# Mutating a minibinder against a DksA C4-type domain-containing protein

The target is a DksA C4-type domain-containing protein from Xanthomonadaceae.

Target sequence: MGHNDHMDDNDGLAEFLIELLEGEHLDGAAAGITRRVIDRGLESLTDKQKFVFERDVMTTFGNATCDACENEIPMSEKAHALQNGGMCNYCWHMMEKLKNE

Starting binder sequence: GPPTDEQLADAILNKIFDVFYELIMTYKYESKEVNSLVEAAQDADPETAAEILAKLRKILAEEKAAN

Folding the sequences together gives this model.
Amino acid sequence: MGHNDHMDDNDGLAEFLIELLEGEHLDGAAAGITRRVIDRGLESLTDKQKFVFERDVMTTFGNATCDACENEIPMSEKAHALQNGGMCNYCWHMMEKLKNE
Amino acid sequence: GPPTDEQLADAILNKIFDVFYELIMTYKYESKEVNSLVEAAQDADPETAAEILAKLRKILAEEKAAN
Repeated sequence: MGHNDHMDDNDGLAEFLIELLEGEHLDGAAAGITRRVIDRGLESLTDKQKFVFERDVMTTFGNATCDACENEIPMSEKAHALQNGGMCNYCWHMMEKLKNE
Repeated sequence: GPPTDEQLADAILNKIFDVFYELIMTYKYESKEVNSLVEAAQDADPETAAEILAKLRKILAEEKAAN
């Protein structure tokens, strides 16, 4: 049984949220709520906090599709996609192979 | 037993978000000051959170009076 004071990174959500903060994609209330989610988990939010989080963080950034193949980017890849110009891991690796040929 | 400082700060933060939500959704009032206050409130001790809540309530009252 785990005794964590903060969010576990089960599927890459925490990594994605950290990248949104470090990349300065969030400010104000959305940034503060996101820090709270990272520190204490999503369950720590009240209904009004969840509304702002869903609107300004998850809906705004969490439904991106790959710029190359247009497939939905899975959660585990979203942080990397923010760094690489919007590509899923597969398309990114294929592009890297072409560059090295 | 009695609430911890963290529990009290969280309760005040919930009230802050009630005011914030009303400013955004009812009055369409968005400002850098309000957003900065709400951001600061999320890690604030209870006394600071209460001061922020008072400021936001004043802003809301002014918006209500203007509309």

All structures and binding effects below are predicted by computation, not measured in a laboratory.

## Trial 1

Say we put aspartate in place of Glu39 in the binder's second helix. Is the prediction a gain, a loss or no real change in binding?

A loss. Aspartate keeps the charge on a shorter side chain, but neither design docks convincingly, so no contact explains the difference. The starting design remains the running best.

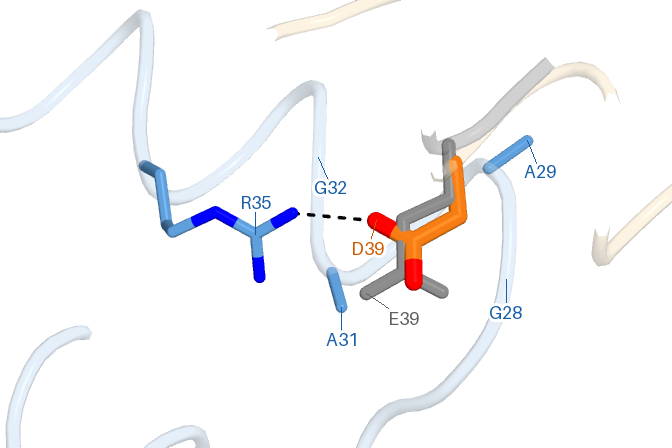
Aspartate (orange) in place of Glu39 (gray), with target residues in blue, including Gly28, Ala31 and Arg35. In every panel, a dashed line is a polar contact in that particular model; only those that persist from model to model count as bonds in the text.

## Trial 2

True or false: with leucine in place of Glu6 in its first helix, the binder is predicted to outperform the running best.

True. The binder now settles into a defined position, with Leu6 just grazing the target's Arg36. So faint a contact explains little, though leucine may help by stabilizing the helix. Leu6 is carried forward.

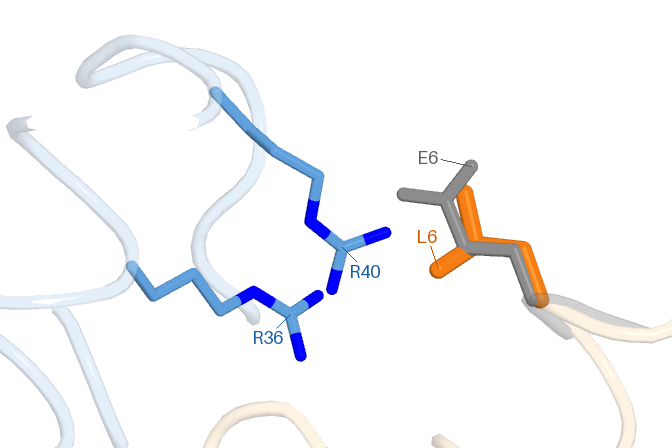
Leucine in place of Glu6 near target Arg36 and Arg40, with the old binder laid onto the new pose.

## Trial 3

Is lysine in place of Met25, in the first helix, expected to make the binder stickier?

No, far less sticky. Met25 has no consistent contact with the target here, yet the variant's placement becomes uncertain. Exchanging a nonpolar side chain for a positive one is costly for reasons the contacts do not reveal.

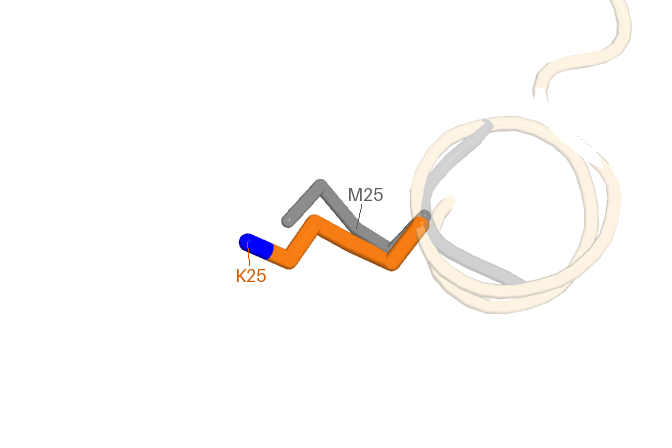
Lysine in place of Met25, laid onto the earlier pose, with no target residue close enough to draw.

## Trial 4

Suppose the first helix carries aspartate in place of Asn14. Does predicted binding rise, fall or hold?

It falls. Asn14 brushes the target's Lys48, so a negative charge might seem welcome, but the variant has no reliable docking position and no salt bridge can be established. Asn14 stays.

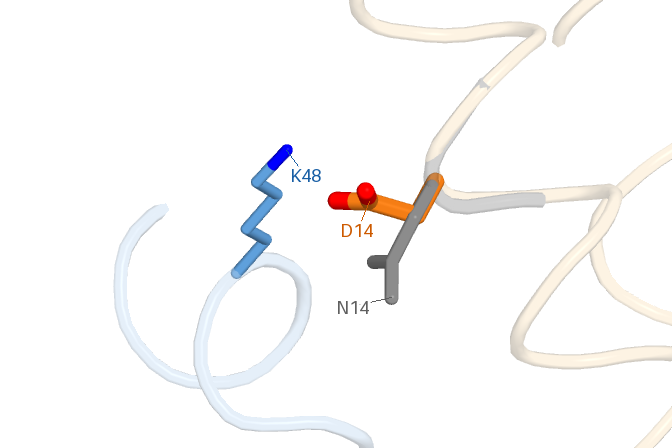
Aspartate in place of Asn14 near target Lys48, laid onto the earlier pose.

## Trial 5

True or false: serine in place of Leu13, in the first helix, would beat the running best in predicted binding.

False, it would do far worse. Leu13 rests against the target's Gln49, whereas the serine variant fails to settle on the target. Small, polar serine probably gives up useful nonpolar surface, and it also supports a helix less well.

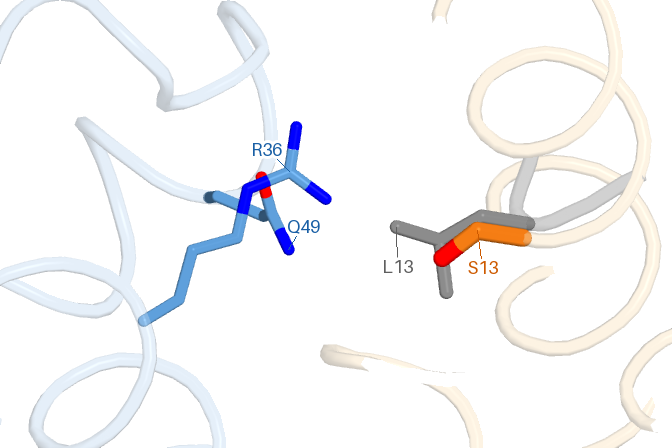
Serine in place of Leu13 near target Arg36 and Gln49, laid onto the earlier pose.

## Trial 6

Is serine in place of Asp45, in a binder loop, expected to tighten the hold on the target?

No, the hold is predicted to be far weaker. Asp45 makes no lasting target contact, but without it the docking is uncertain. Any effect may be indirect, through loop shape or overall charge.

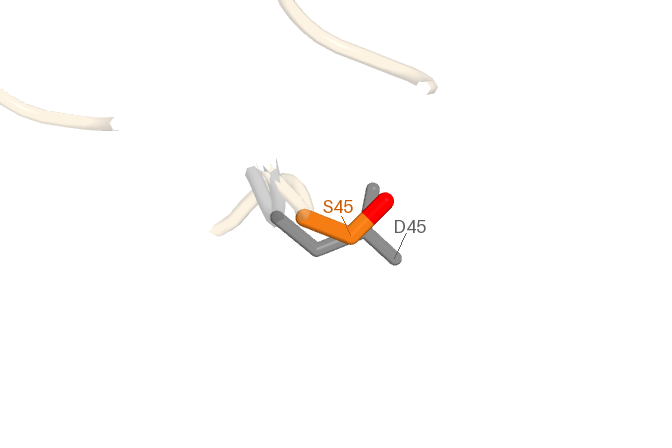
Serine in place of Asp45, laid onto the earlier pose, with no target residue close enough to draw.

## Trial 7

Say we give the binder valine in place of Leu6 and serine in place of Glu39. What happens to predicted binding?

It suffers a large loss. Leu6 grazes the target's Arg36 and Glu39 lies against its Gly28 and Ala31, while the variant has no dependable placement. Both new residues are shorter and less suited to a helix, and either could be responsible.

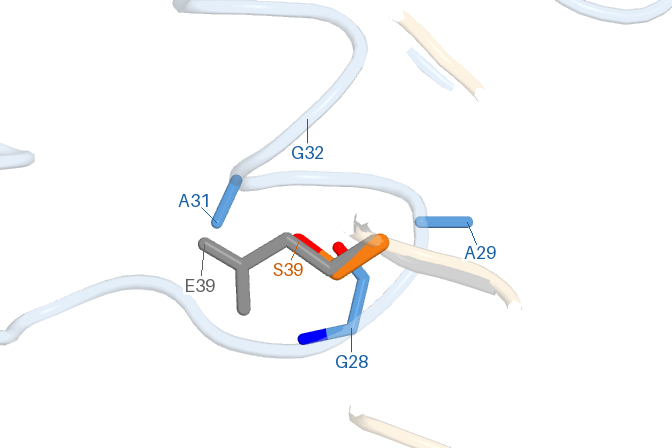
Serine in place of Glu39 near target Gly28 and Ala31, laid onto the earlier pose.

## Trial 8

True or false: methionine in place of Gln42, in the second helix, is predicted to outperform the running best.

True, by a wide margin. Gln42 sits against the target's Ala29, Gly32 and Ile33, hydrogen bonds to Gln49, and uses its backbone to bond to Arg36 and Gln49. Met42 gives up those bonds and nestles against Gly32, Ile33 and Arg36, a patch that seems to prefer a nonpolar partner.

The whole binder also shifts. Its Asp10 leaves the target's Thr46 and forms a salt bridge with Arg40, and its Phe17 gains contact with Ile33 and Val52. Binder Leu13 and Glu39 loosen from target Gln49 and Ala31, respectively. The gain may owe much to this rearrangement. Met42 is carried forward.

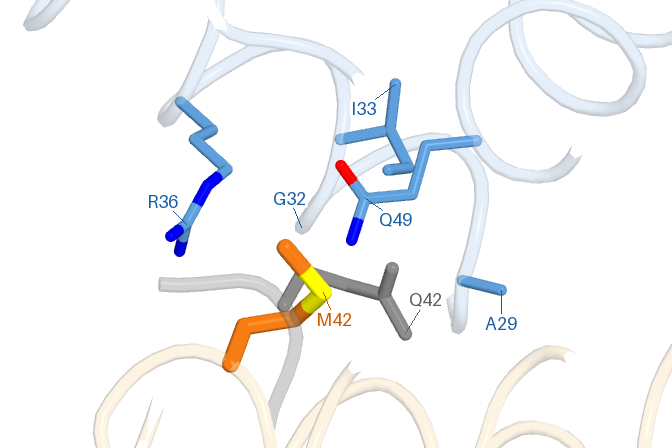
Methionine in place of Gln42, with target Ala29, Gly32, Ile33, Arg36 and Gln49.

## Trial 9

Are aspartate in place of Asn14 and phenylalanine in place of Met42 together expected to make the binder stickier?

Yes, stickier. Phe42 covers the same target residues, Gly32, Ile33 and Arg36, and adds a hydrogen bond from its own backbone to Arg36. Position 14 only skims the target's Thr46, before and after. The gain comes despite binder Phe20 losing target Val52 and binder Ile24 losing Arg55.

A flat ring plausibly fits well over the surface that glycine leaves open, but neither mutation is tested alone in this design, so the credit cannot be divided. Both are carried forward.

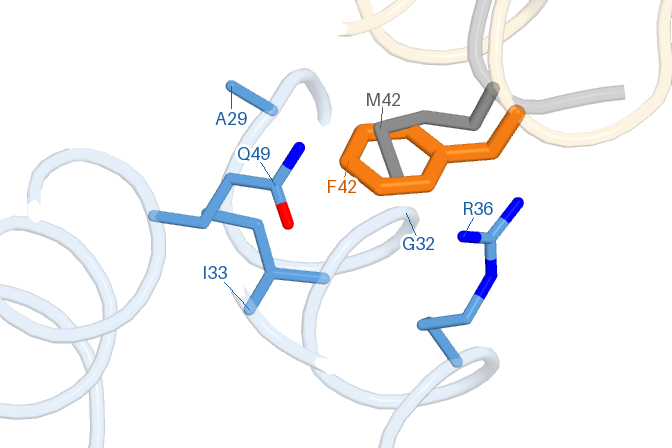
Phenylalanine in place of Met42 beside target Gly32, Ile33 and Arg36.

## Trial 10

Suppose the first helix takes glutamate in place of Asp10 and tryptophan in place of Phe20. Is the predicted result a gain, a loss or no real change?

A loss. Glu10 keeps the salt bridges to the target's Arg36 and Arg40, and Trp20 keeps Ala29 while also reaching Val52. Binder Glu39 gains target Ala31, but binder Asn35 loses its hydrogen bond to the backbone of Ala29. The bulkier ring may nudge the second helix, though the pair is not separated. Neither mutation is kept.

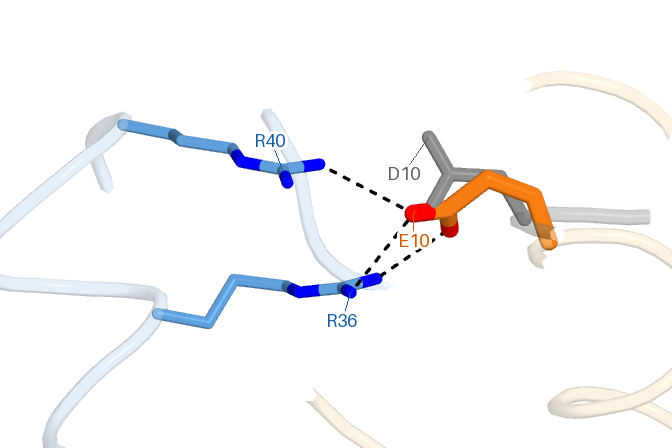
Glutamate in place of Asp10, with target Arg36 and Arg40.

## Trial 11

True or false: arginine in place of Tyr21, in the first helix, would improve predicted binding.

False, it would be far weaker. Tyr21 lies against the target's Lys48 and Phe51, whereas Arg21 finds no stable contact. Binder Phe17 also loses Val52, and a new salt bridge from binder Asp14 to Lys48 does not compensate. The missing ring is a likely cause, perhaps compounded by a positive charge near Lys48.

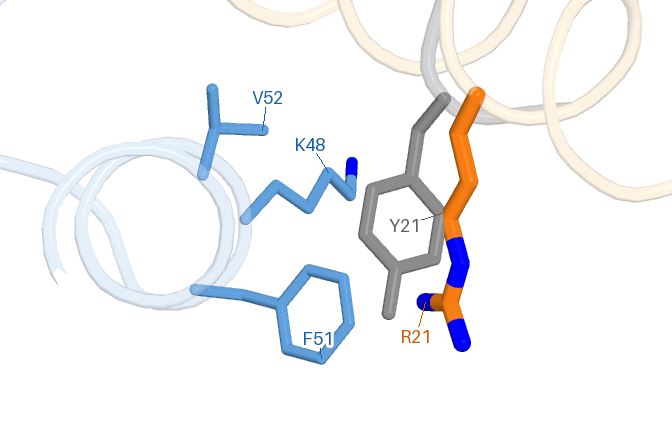
Arginine in place of Tyr21, with target Lys48, Phe51 and Val52.

## Trial 12

Is phenylalanine in place of Tyr21 expected to make the binder stickier?

No, it is about as sticky as before. Phe21 keeps the target's Lys48 and Phe51 and also touches Val52. This suggests that the ring does the work and tyrosine's hydroxyl adds little. The running best retains Tyr21.

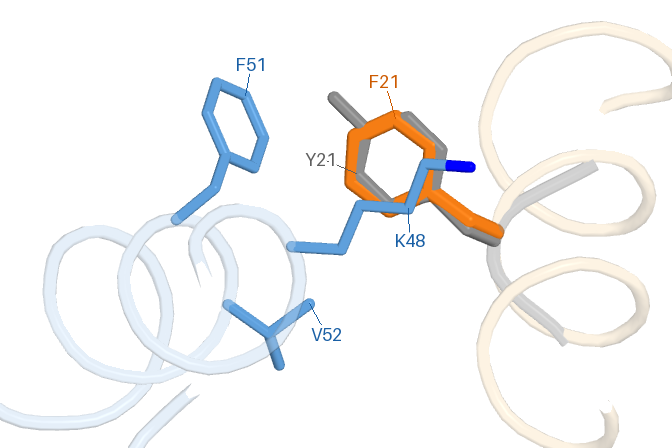
Phenylalanine in place of Tyr21, with target Lys48, Phe51 and Val52.

## Trial 13

Say we introduce arginine in place of the binder's Phe42. Does predicted binding rise, fall or hold?

It falls steeply. Phe42 covers the target's Gly32, Ile33 and Arg36, but with arginine the binder no longer docks convincingly. A positive side chain probably suits neither the nonpolar patch nor the neighboring Arg36, consistent with methionine doing better than glutamine here.

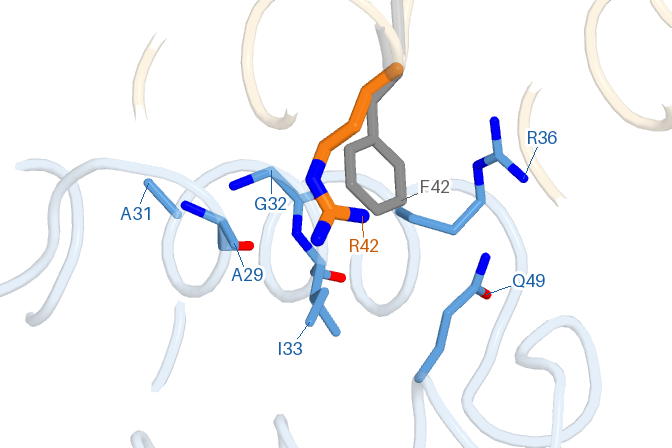
Arginine in place of Phe42 near target Gly32, Ile33 and Arg36, laid onto the earlier pose.

## Trial 14

True or false: phenylalanine in place of Leu13 plus isoleucine in place of Phe17 is predicted to outperform the running best.

False, the variant does far worse and its placement is uncertain. In the running best, Leu13 only brushes the target's Arg36 and Gln49, while Phe17 fits among Ile33, Lys48, Gln49 and Val52. Isoleucine may underfill that site, or a ring at position 13 may crowd the interface. The trial cannot tell these apart.

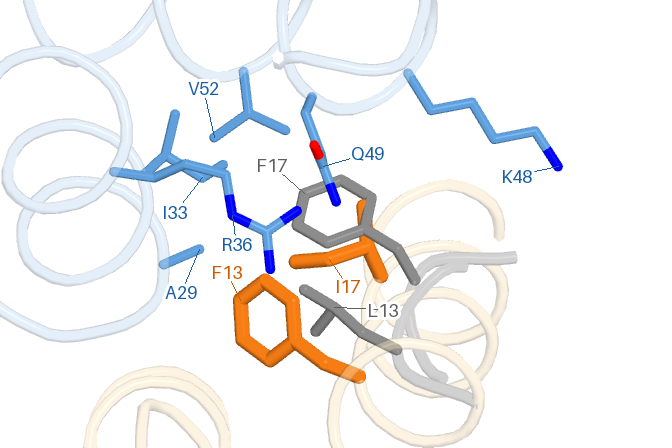
Phenylalanine in place of Leu13 and isoleucine in place of Phe17, with target Ile33, Arg36, Lys48, Gln49 and Val52.

## Trial 15

Is glutamate in place of Tyr21 expected to strengthen the binder's grip?

No, the predicted grip is far weaker. Despite its opposite charge, Glu21 merely grazes the target's Lys48 and loses tyrosine's contact with Phe51. Binder Met25 also loses Phe51, and Asn35 loses its bond to the backbone of target Ala29. New contacts from binder Phe17 to Ala29 and Glu39 to Ala31 do not make up for this.

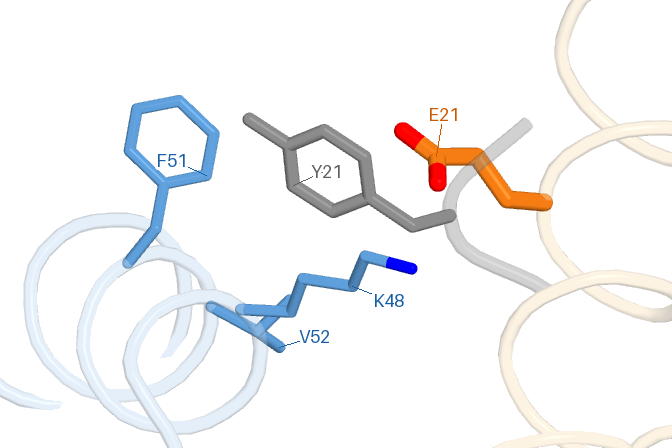
Glutamate in place of Tyr21, with target Lys48, Phe51 and Val52.

## Trial 16

Suppose the binder has glutamine in place of Tyr21. Is the prediction a gain, a loss or no real change?

A large loss. Gln21 hardly reaches the target's Lys48 and misses Phe51, and the other contacts shift just as they do with glutamate. Since a neutral side chain also fares badly, the trouble appears to be the absent ring more than the charge.

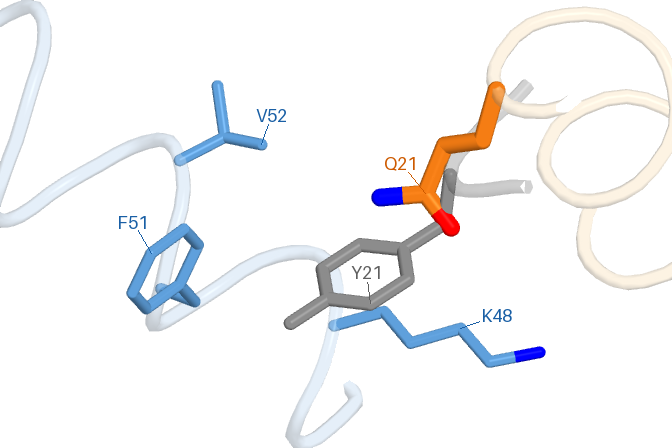
Glutamine in place of Tyr21, with target Lys48, Phe51 and Val52.

## Trial 17

True or false: aspartate in place of Tyr21 would beat the running best in predicted binding.

False, it would fall far short. Asp21 only skims the target's Lys48, and both it and binder Met25 are out of touch with Phe51. Binder Phe17 loses Val52 and Asn35 loses its bond to Ala29, although Leu6 gains target Arg40 and Glu39 gains Ala31. The ring seems to hold neighboring contacts in place as well as its own, and Tyr21 stays.

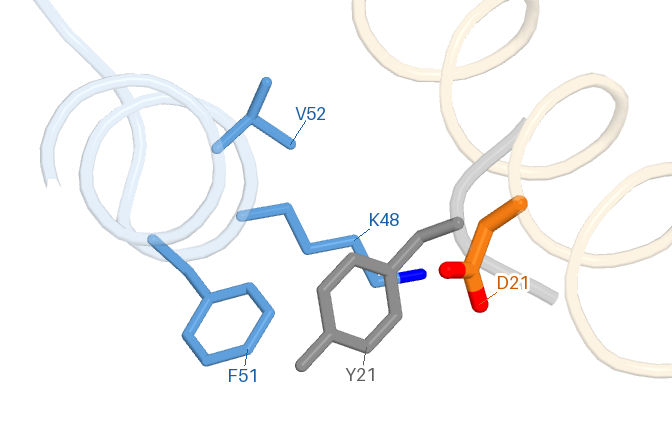
Aspartate in place of Tyr21, with target Lys48, Phe51 and Val52.

## Trial 18

Are glutamate in place of Asp10 and, in the second helix, glutamine in place of Asn35 expected to make the binder stickier?

No, predicted binding is about the same. Glu10 preserves the salt bridges to the target's Arg36 and Arg40. Gln35 preserves the hydrogen bond to the backbone of Ala29, though not asparagine's contact with Gly28. Longer side chains with the same chemistry appear tolerated, which hints, without proving it, that Trp20 causes the loss in trial 10. The running best is unchanged.

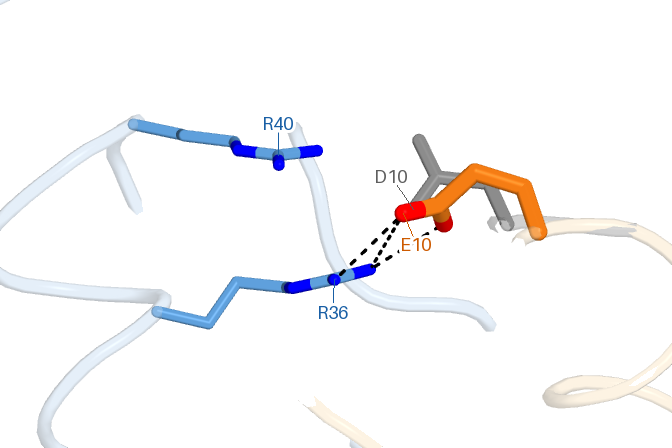
Glutamate in place of Asp10, with target Arg36 and Arg40.

## Trial 19

Say we put methionine in place of Asp18, in the first helix. Does predicted binding rise, fall or hold?

It falls. Asp18 forms a salt bridge with the target's Lys48, whereas Met18 has no consistent partner. Binder Asp14 gains firmer contact with Thr46 and Phe20 regains Val52, but these apparently do not replace the charge pair. Asp18 stays.

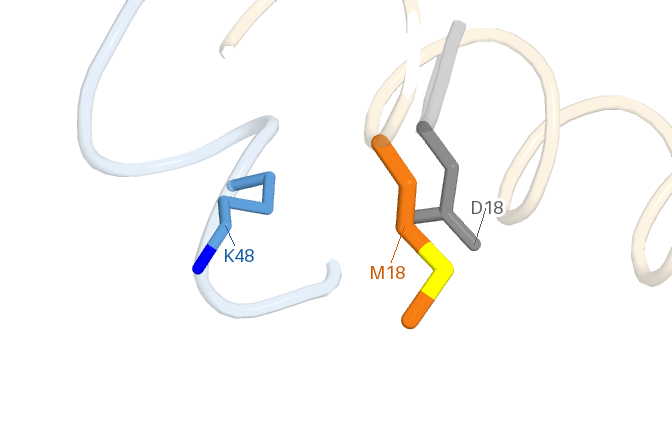
Methionine in place of Asp18, with target Lys48.

## What this target wants from a binder

The best design overall comes from trial 9 and has leucine in place of Glu6, aspartate in place of Asn14 and phenylalanine in place of Gln42. It is predicted to bind far better than the starting design, with a confidently modelled interface.

Final binder sequence: GPPTDLQLADAILDKIFDVFYELIMTYKYESKEVNSLVEAAFDADPETAAEILAKLRKILAEEKAAN

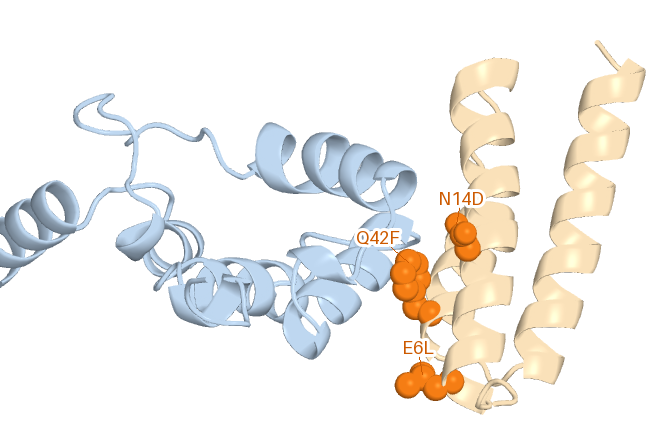
The final complex, with the target pale blue, the binder pale orange and side chains that differ from the start as orange spheres.

The predictions favor a nonpolar core on the binder. Position 42 suits phenylalanine or methionine, lying over the target's Gly32, Ile33 and Arg36. Position 21 calls for tyrosine or phenylalanine against Lys48 and Phe51. Phe17 sits among Ile33, Lys48, Gln49 and Val52, though it is never tested alone. Binder Met25 adds contact with target Phe51, and Phe20 and Val38 with Ala29.

Around this core, the predictions favor acids facing the target's positive charges: aspartate or glutamate at binder position 10 for Arg36 and Arg40, Asp18 for Lys48, and Glu39 for Arg35. Glu39 also hydrogen bonds to the backbone of target Gly28, and an amide side chain at binder position 35 does the same with Ala29.

The predictions argue against charged or polar replacements for the ring at position 21, arginine at 42 and removing the acid at 18. In earlier designs they also disfavor serine at 13 or 45, lysine at 25 and aspartate at 39, so even a conservative mutation, or one away from any evident contact, can be costly.